Engineer: The target is a large ribosomal subunit protein uL2 C-terminal domain-containing protein from Mesangiospermae.

Target sequence: MVVNVLPLRSIHEASVVRNVEHHIGDRGTLMRASRDYAIVISHNPDIGISKIKLPSGAKKIVPSGYRAMIG

Starting nanobody, numbered sequentially: QVQLVESGGGSVQAGGSLRLSCAASGTTSDIQAMGWFRQAPGKEREGVAALDKDDGSTYYADSVKGRFTVSLDNAKNTVYLQMNSLKPEDTALYYCAAIDVEYDGDYHRGFFDYWGQGTQVTVSA

Computed backbone of the complex, before any changes:
Amino acid sequence: MVVNVLPLRSIHEASVVRNVEHHIGDRGTLMRASRDYAIVISHNPDIGISKIKLPSGAKKIVPSGYRAMIG
Amino acid sequence: QVQLVESGGGSVQAGGSLRLSCAASGTTSDIQAMGWFRQAPGKEREGVAALDKDDGSTYYADSVKGRFTVSLDNAKNTVYLQMNSLKPEDTALYYCAAIDVEYDGDYHRGFFDYWGQGTQVTVSA
């Protein structure tokens, strides 16, 4: 069964997500940790970024086109 | 607990350059990211650029890509906006903003937590 994988801009605030894409130029230890889960906090479409909360409690900004699994 | 002070605004002719500065003070260890917004008369405030303090990634609005560069002096907790090839459409009050690591449980507080008072940029034809 294919799970629902969407770009962050398509995922509502307060949604729980997993497997948020790890990206170029990011030495990314926080993004590897987010394979547990993250929470979508907000989006800024002007700049094309989204804010997520990692299990550590830290906030991270990422491109809104990055994909994540809902759920 | 974070104060942001912008400087570097002014008047310039189209095609010119300006560099804005935003110095952060207070509990600056809690800053996760910094960014620039602008508001022209009669328009809504719009995002211009952002920088993630943790990994140095930068992000830009399409209207400024290739012309504006955001950068950070981490030792001074100062973010810069280098604005090149300025156009009259860039005329606006420019605000610095910051994201705090601390989080109060409200998922709808907006994208940025702290804001400066703004610095005026005027680009004449």
């Amino acid at each position: 069964m294919v799970v629902n994988v969407l770009p962050l801009r398509s995922i509502h605030e307060a949604s729980v997500v997993r497997n948020v894409e790890h990206h170029i130029g990011d030495r990314g230890t926080l993004m590897r940790a987010s394979r547990d889960y993250a929470i979508v906090i907000s989006h800024n479409p002007d700049i094309g970024i989204s804010k997520i909360k990692l299990p550590s409690g830290a906030k991270k900004i990422v491109p809104s086109g990055y994909r994540a699994m809902i759920g | 607990q974070v104060q942001l002070v912008e400087s570097g605004g002014g008047s310039v002719q189209a095609g010119g350059s300006l560099r804005l500065s935003c110095a952060a003070s207070g509990t600056t260890s809690d800053i996760q990211a910094m960014g620039w917004f602008r508001q022209a008369p009669g328009k809504e405030r719009e995002g211009v650029a952002a920088l993630d303090k943790d990994d140095g990634s930068t992000y830009y609005a399409d209207s400024v890509k290739g012309r504006f560069t955001v950068s950070l002096d981490n030792a001074k907790n100062t973010v810069y906006l280098q604005m090149n090839s300025l156009k009259p459409e860039d005329t606006a009050l420019y605000y610095c903003a910051a994201i705090d690591v601390e989080y109060d449980g409200d998922y709808h507080r907006g994208f940025f937590d702290y804001w400066g008072q703004g610095t005026q940029v005027t680009v004449s034809a």

Analyst: Every structure and outcome here is computed, and none is measured.

Engineer: The first round mutates the nanobody with A33G and I99T. Ala33 in CDR1 grazes target Ile61, and Ile99 in CDR3 rests against target Lys51. What happens?

Analyst: The pair is predicted to impair binding severely, leaving no reliable pose. Both mutations remove nonpolar surface, which may loosen the fit. The starting design remains the running best.

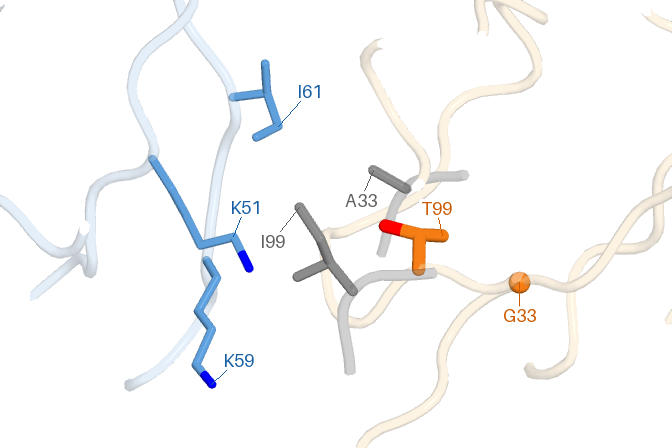
I99T and A33G near target Lys51, Lys59 and Ile61, with old side chains gray, new ones orange and target residues blue. The close-ups each come from a single predicted structure, whose polar contacts are dashed; the text follows the consensus of the predictions, so the two can differ.

Engineer: What about D100R, Y107H and F111V in CDR3? Asp100 has a backbone hydrogen bond to target Lys59, and Tyr107 touches target Ala14 and Ile39. Phe111 lies on target Ser42 to Asn44, Ile49 to Lys51 and Ile61, with a backbone hydrogen bond to Lys51.

Analyst: The modelled interface deteriorates sharply, and the placement becomes uncertain. Valine may be too short for that patch, or arginine unwelcome near the lysine.

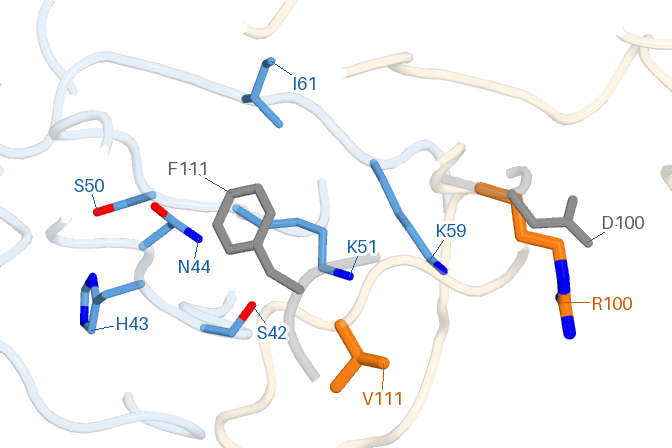
F111V and D100R, overlaid on the earlier pose near target Asn44, Lys51 and Lys59.

Engineer: Next, D100G and F111W change two of those contacts again, and D113G replaces an aspartate paired with target Lys59.

Analyst: This variant is predicted to bind far worse, with no dependable pose. Glycine cannot keep the salt bridge, and tryptophan may crowd the patch.

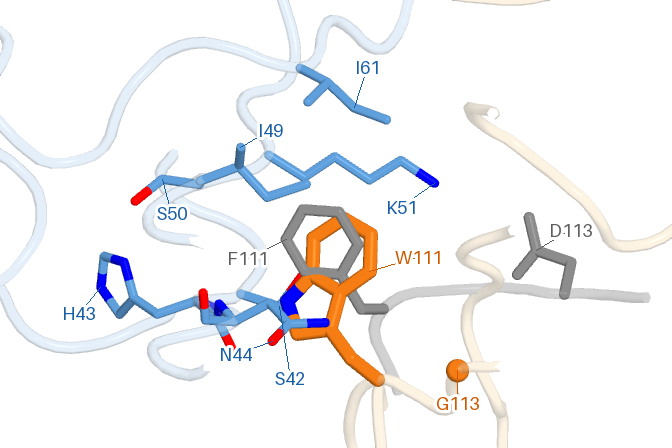
F111W and D113G, with target Ser42, Asn44, Ile49 and Lys51.

Engineer: And F111W with Y107G and Y59G? The nanobody's Tyr59, in CDR2, lies against target Ile49, Ile61 and Pro63.

Analyst: Together they are predicted to be very harmful, and no clear docking emerges. Removing both tyrosines probably costs much packing, so tryptophan cannot be blamed alone.

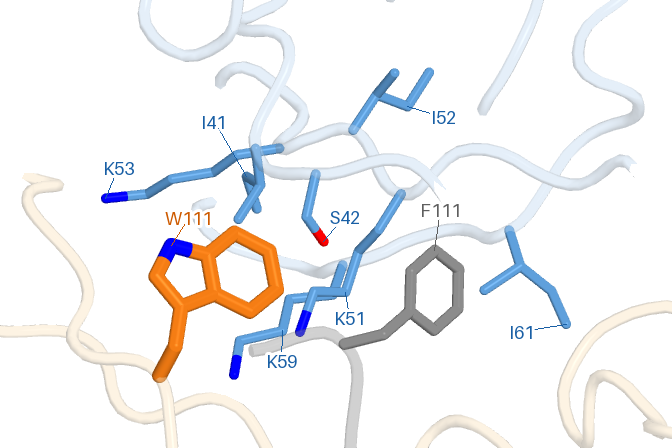
F111W, overlaid on the earlier pose near target Ile41, Ser42 and Lys51.

Engineer: Now L51M, D100L and F112Y. Besides Asp100's bond to target Lys59, the nanobody's Leu51 brushes target Ile61, and Phe112 brushes target Lys51.

Analyst: They are predicted to impair binding greatly, without a trustworthy pose. The old contacts explain little, although Asp100 might help shape the loop.

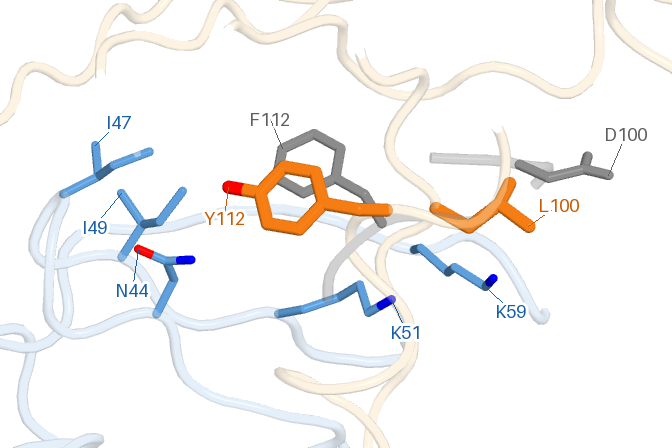
D100L and F112Y, overlaid on the earlier pose near target Ile49, Lys51 and Lys59.

Engineer: How do D52Y, D55K and Y103E fare? Both CDR2 aspartates form salt bridges with target Lys60, Asp52 also touches target Ile61, and Tyr103 just reaches target Lys59.

Analyst: The design is predicted to bind much worse and finds no convincing position. Two acids near Lys60 become a neutral ring and a positive charge, plausibly turning attraction into repulsion.

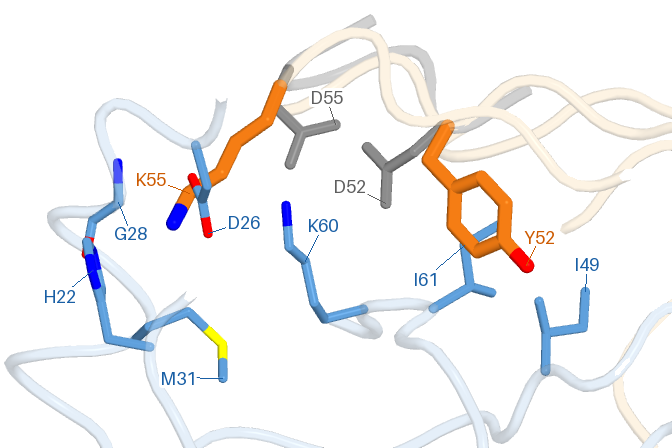
D52Y and D55K, overlaid on the earlier pose near target Lys60 and Ile61.

Engineer: Then come Y59F and F111H at the two aromatic packing sites, with V101F, where valine skims target Gly57 and Lys59.

Analyst: The modelled interface deteriorates badly, and its geometry is unresolved. Histidine may be too polar for the patch, though the lost hydroxyl or the bulk at 101 could also matter.

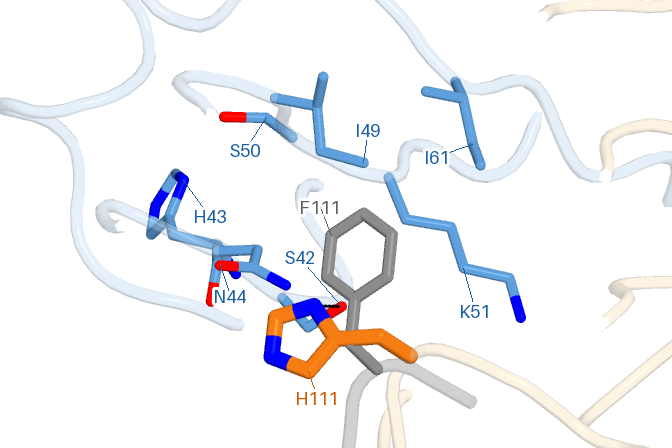
F111H, with target His43, Asn44, Ile49 and Lys51.

Engineer: What of S57R, Y103F and F112Y? The nanobody's Ser57 has no lasting contact, while Tyr103 and Phe112 lightly touch target Lys59 and Lys51, respectively.

Analyst: The combination is predicted to be highly harmful, with no credible pose. Such faint contacts do not explain it.

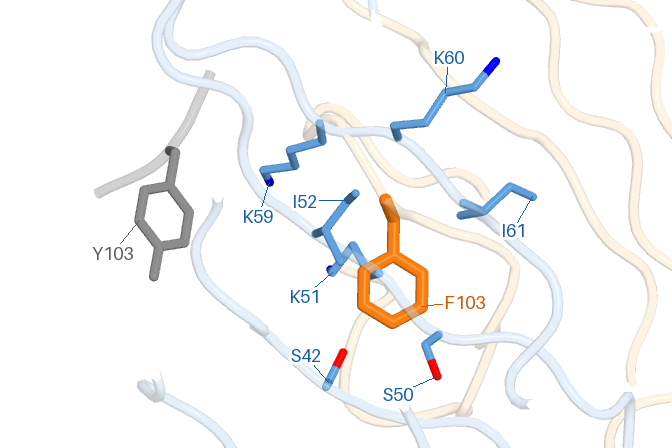
Y103F, overlaid on the earlier pose near target Lys51, Lys59 and Lys60.

Engineer: The next round pairs L51E, at the leucine brushing target Ile61, with I99L, at the isoleucine against target Lys51.

Analyst: This is predicted to improve binding, and it becomes the running best. Glu51 makes no stable contact, but Leu99 lies against both target Lys51 and Lys59, and Val101 gains a backbone-to-backbone hydrogen bond with Lys59. The loop may sit better along that strand, outweighing the loss of Gln32's packing on Lys59 and Asp55's salt bridge. Neither mutation is tested alone.

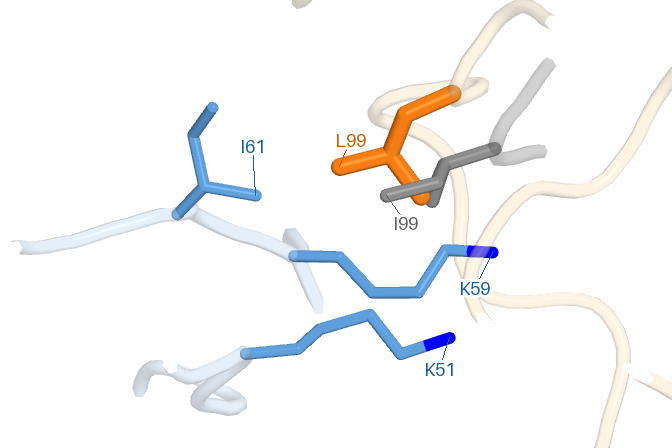
I99L, with target Lys51, Lys59 and Ile61.

Engineer: On that design, what do D52N, D100L and Y103L do? Asp52 pairs with target Lys60, Asp100 keeps its backbone bond, and Tyr103 now leans on target Lys53.

Analyst: They are predicted to impair binding, so the running best stands. Asn52 hydrogen-bonds to the backbone of target Ile61, Leu100 only grazes Lys59, and Leu103 loses contact. Asp55 regains its salt bridge, but that apparently does not offset the lost charge pair and CDR3 contacts.

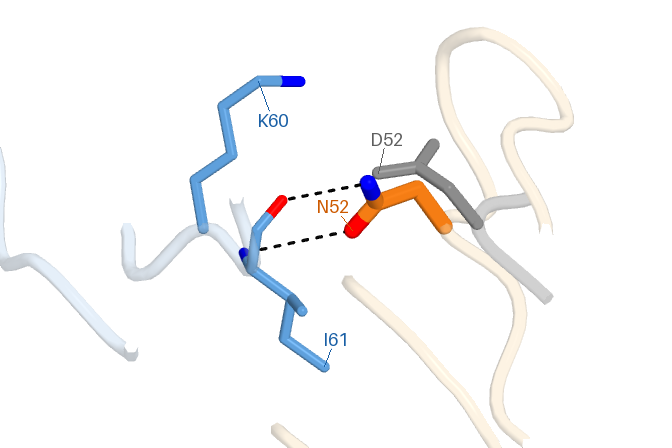
D52N, with target Lys60 and Ile61.

Engineer: And Y59V with D100Q? Tyr59 still covers target Ile49, Ile61 and Pro63, and Asp100 bonds to target Lys59.

Analyst: That pair is predicted to bind far worse, with no settled pose. Valine probably cannot span the hydrophobic surface as the ring does, though changing Asp100 may contribute.

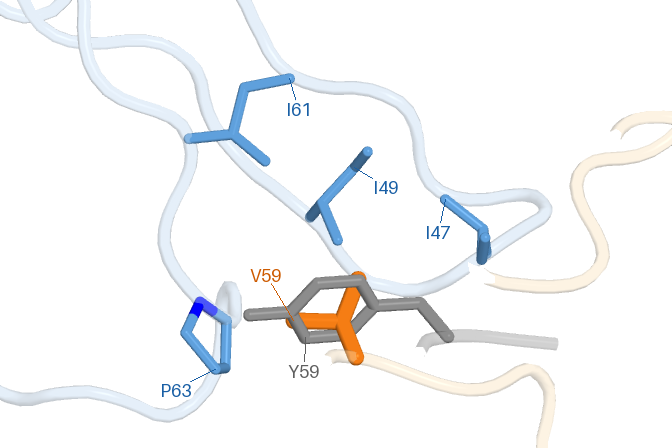
Y59V, with target Ile49, Ile61 and Pro63.

Engineer: Next are S57R, V101R and F111L. Ser57 is free of the target, Val101 holds its backbone bond to target Lys59, and Phe111 covers the patch around target Asn44 and Ile49.

Analyst: The modelled interface improves, and all three are carried forward. Arg57 reaches the target, forming a salt bridge with Asp26, packing against Pro63 and hydrogen-bonding to Tyr66. Arg101 keeps the backbone bond. Leu111 touches less, just Asn44 and Ile49, but retains the bond to Lys51. Elsewhere, Gln32 bonds to target Ile61's backbone and Leu99 meets target Lys60, while Asp54 loses its salt bridge. Arg57's reach may help, but S57R also appeared in an earlier setback, so context seems to matter.

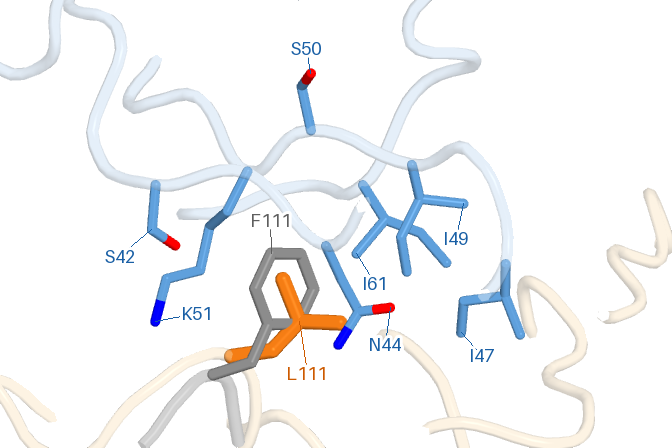
F111L, with target Asn44, Ile49 and Lys51.

Engineer: What about Y59D, G110S and D113P? Tyr59 covers its hydrophobic patch, Gly110 has a backbone hydrogen bond to target Lys51, and Asp113 pairs with target Lys59.

Analyst: These are predicted to be severely harmful, and no pose is reliable. A charge suits that nonpolar patch poorly, and replacing glycine or adding proline could distort CDR3.

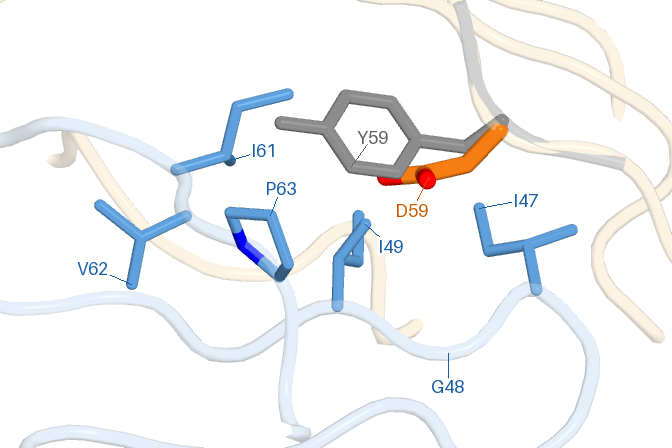
Y59D, overlaid on the earlier pose near target Ile49, Ile61 and Pro63.

Engineer: Now Y59W at the same tyrosine, R101I at the backbone link to target Lys59, and D104N, where aspartate grazes target Lys53.

Analyst: The variant is predicted to bind much worse, with its position in doubt. Tryptophan may not fit Tyr59's space, though the other mutations could share the blame.

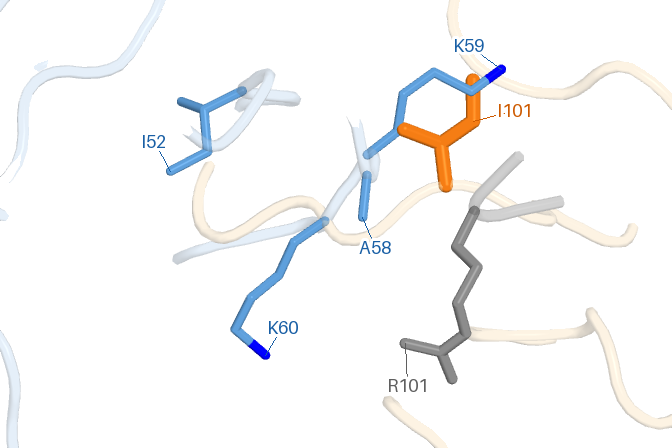
R101I, overlaid on the earlier pose near target Ala58, Lys59 and Lys60.

Engineer: How about E51L, L99V and Y103S? Glu51 has no stable contact, Leu99 lies against target Lys51, Lys59 and Lys60, and Tyr103 now has a backbone bond to target Lys59.

Analyst: They are predicted to be helpful, giving a new running best. The restored Leu51 stays clear of the target, Val99 only brushes target Lys51 and Ile61, and Ser103 keeps the bond. Leu111 gains packing on target His43 and Lys51, and Asp52 on target Ile61. The nanobody's Glu46 no longer sits close to the like-charged target Asp46, although Asp100 and Gly110 lose their backbone bonds. Smaller side chains may let the loop reseat, but no single mutation can be credited.

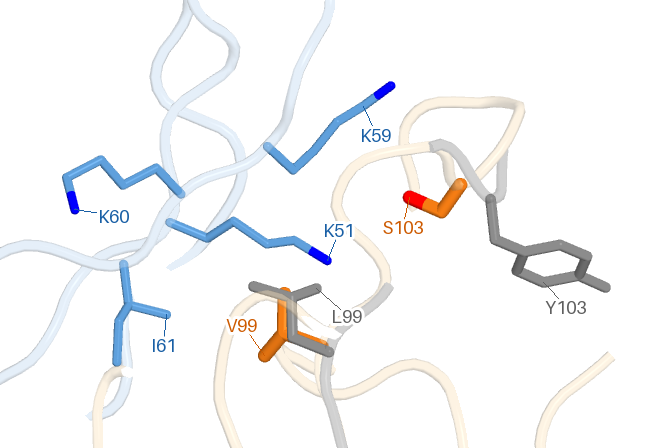
L99V and Y103S, with target Lys51, Lys59, Lys60 and Ile61.

Engineer: Then D55G, R57L and L111F. Asp55 skims target Lys60, Arg57 engages target Pro63 and Tyr66, and Leu111 sits among target His43, Asn44 and Ile49 to Lys51.

Analyst: The modelled interface deteriorates steeply, so none is kept. Gly55 and Leu57 make no lasting contact. Phe111 touches more of the target but lacks the backbone bond to Lys51. Gln32 shifts its bond from target Ile61 to Lys59, and Ala33 leaves Ile61. Broader packing, including Phe112 on target Ile47, apparently cannot replace what is lost.

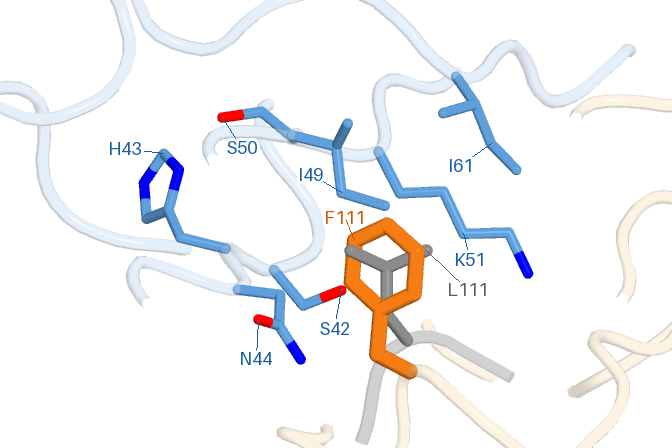
L111F, with target Ser42, Asn44, Ile49, Lys51 and Ile61.

Engineer: And T28V, K53T and Y107K? The nanobody's Thr28 and Lys53 have no regular contact, and Tyr107 now just grazes target Ile41.

Analyst: These are predicted to be harmless, with no real gain, and the running best stays. None of the new residues holds a contact, and Asp52 loses its packing on target Ile61. The three positions are probably peripheral here.

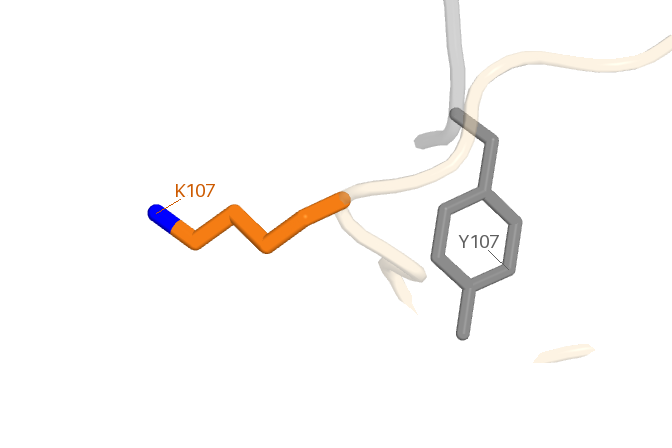
Y107K, with the old binder overlaid on the new pose and no target residue close enough to draw.

Engineer: Which design is best overall?

Analyst: The one carrying S57R, I99V, V101R, Y103S and F111L. It is predicted to bind far better than the start, with moderate confidence in its interface.

Final sequence: QVQLVESGGGSVQAGGSLRLSCAASGTTSDIQAMGWFRQAPGKEREGVAALDKDDGRTYYADSVKGRFTVSLDNAKNTVYLQMNSLKPEDTALYYCAAVDRESDGDYHRGLFDYWGQGTQVTVSA

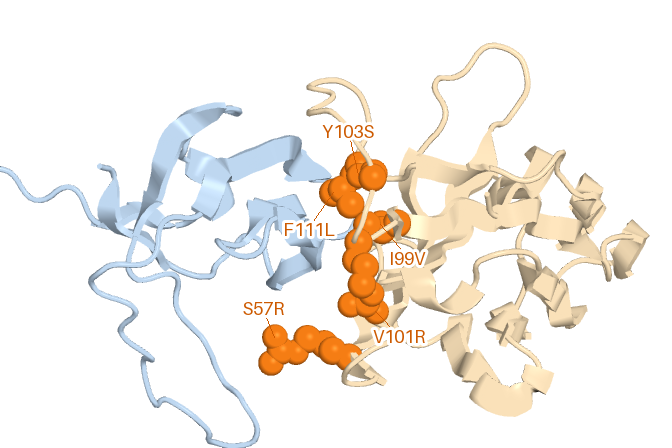
The final complex, target pale blue and binder pale orange, with side chains that differ from the start as orange spheres.

Engineer: What does this target want from a binder?

Analyst: The predictions favor nonpolar cover for its strands and acids beside its lysines. Tyr59 spans target Ile49, Ile61 and Pro63, aided by Ala33 and Phe112. Leucine at 111 packs between target His43 and Lys51. Asp52 pairs with target Lys60, and Asp113 now with target Lys51, while the long, polar Arg57 reaches target Pro63 and Tyr66.

Hydrogen bonds involving backbone complete the site: Arg101 and Ser103 to target Lys59, Leu111 to Lys51, Gln32 to Ile61, and framework Gly47 to Asp46. Position 99 suits a modest aliphatic side chain.

The predictions argue against replacing Tyr59, Asp52, Asp100 or Asp113, and against valine, histidine or tryptophan at 111. Every round changes several residues, so these cautions rest on combinations.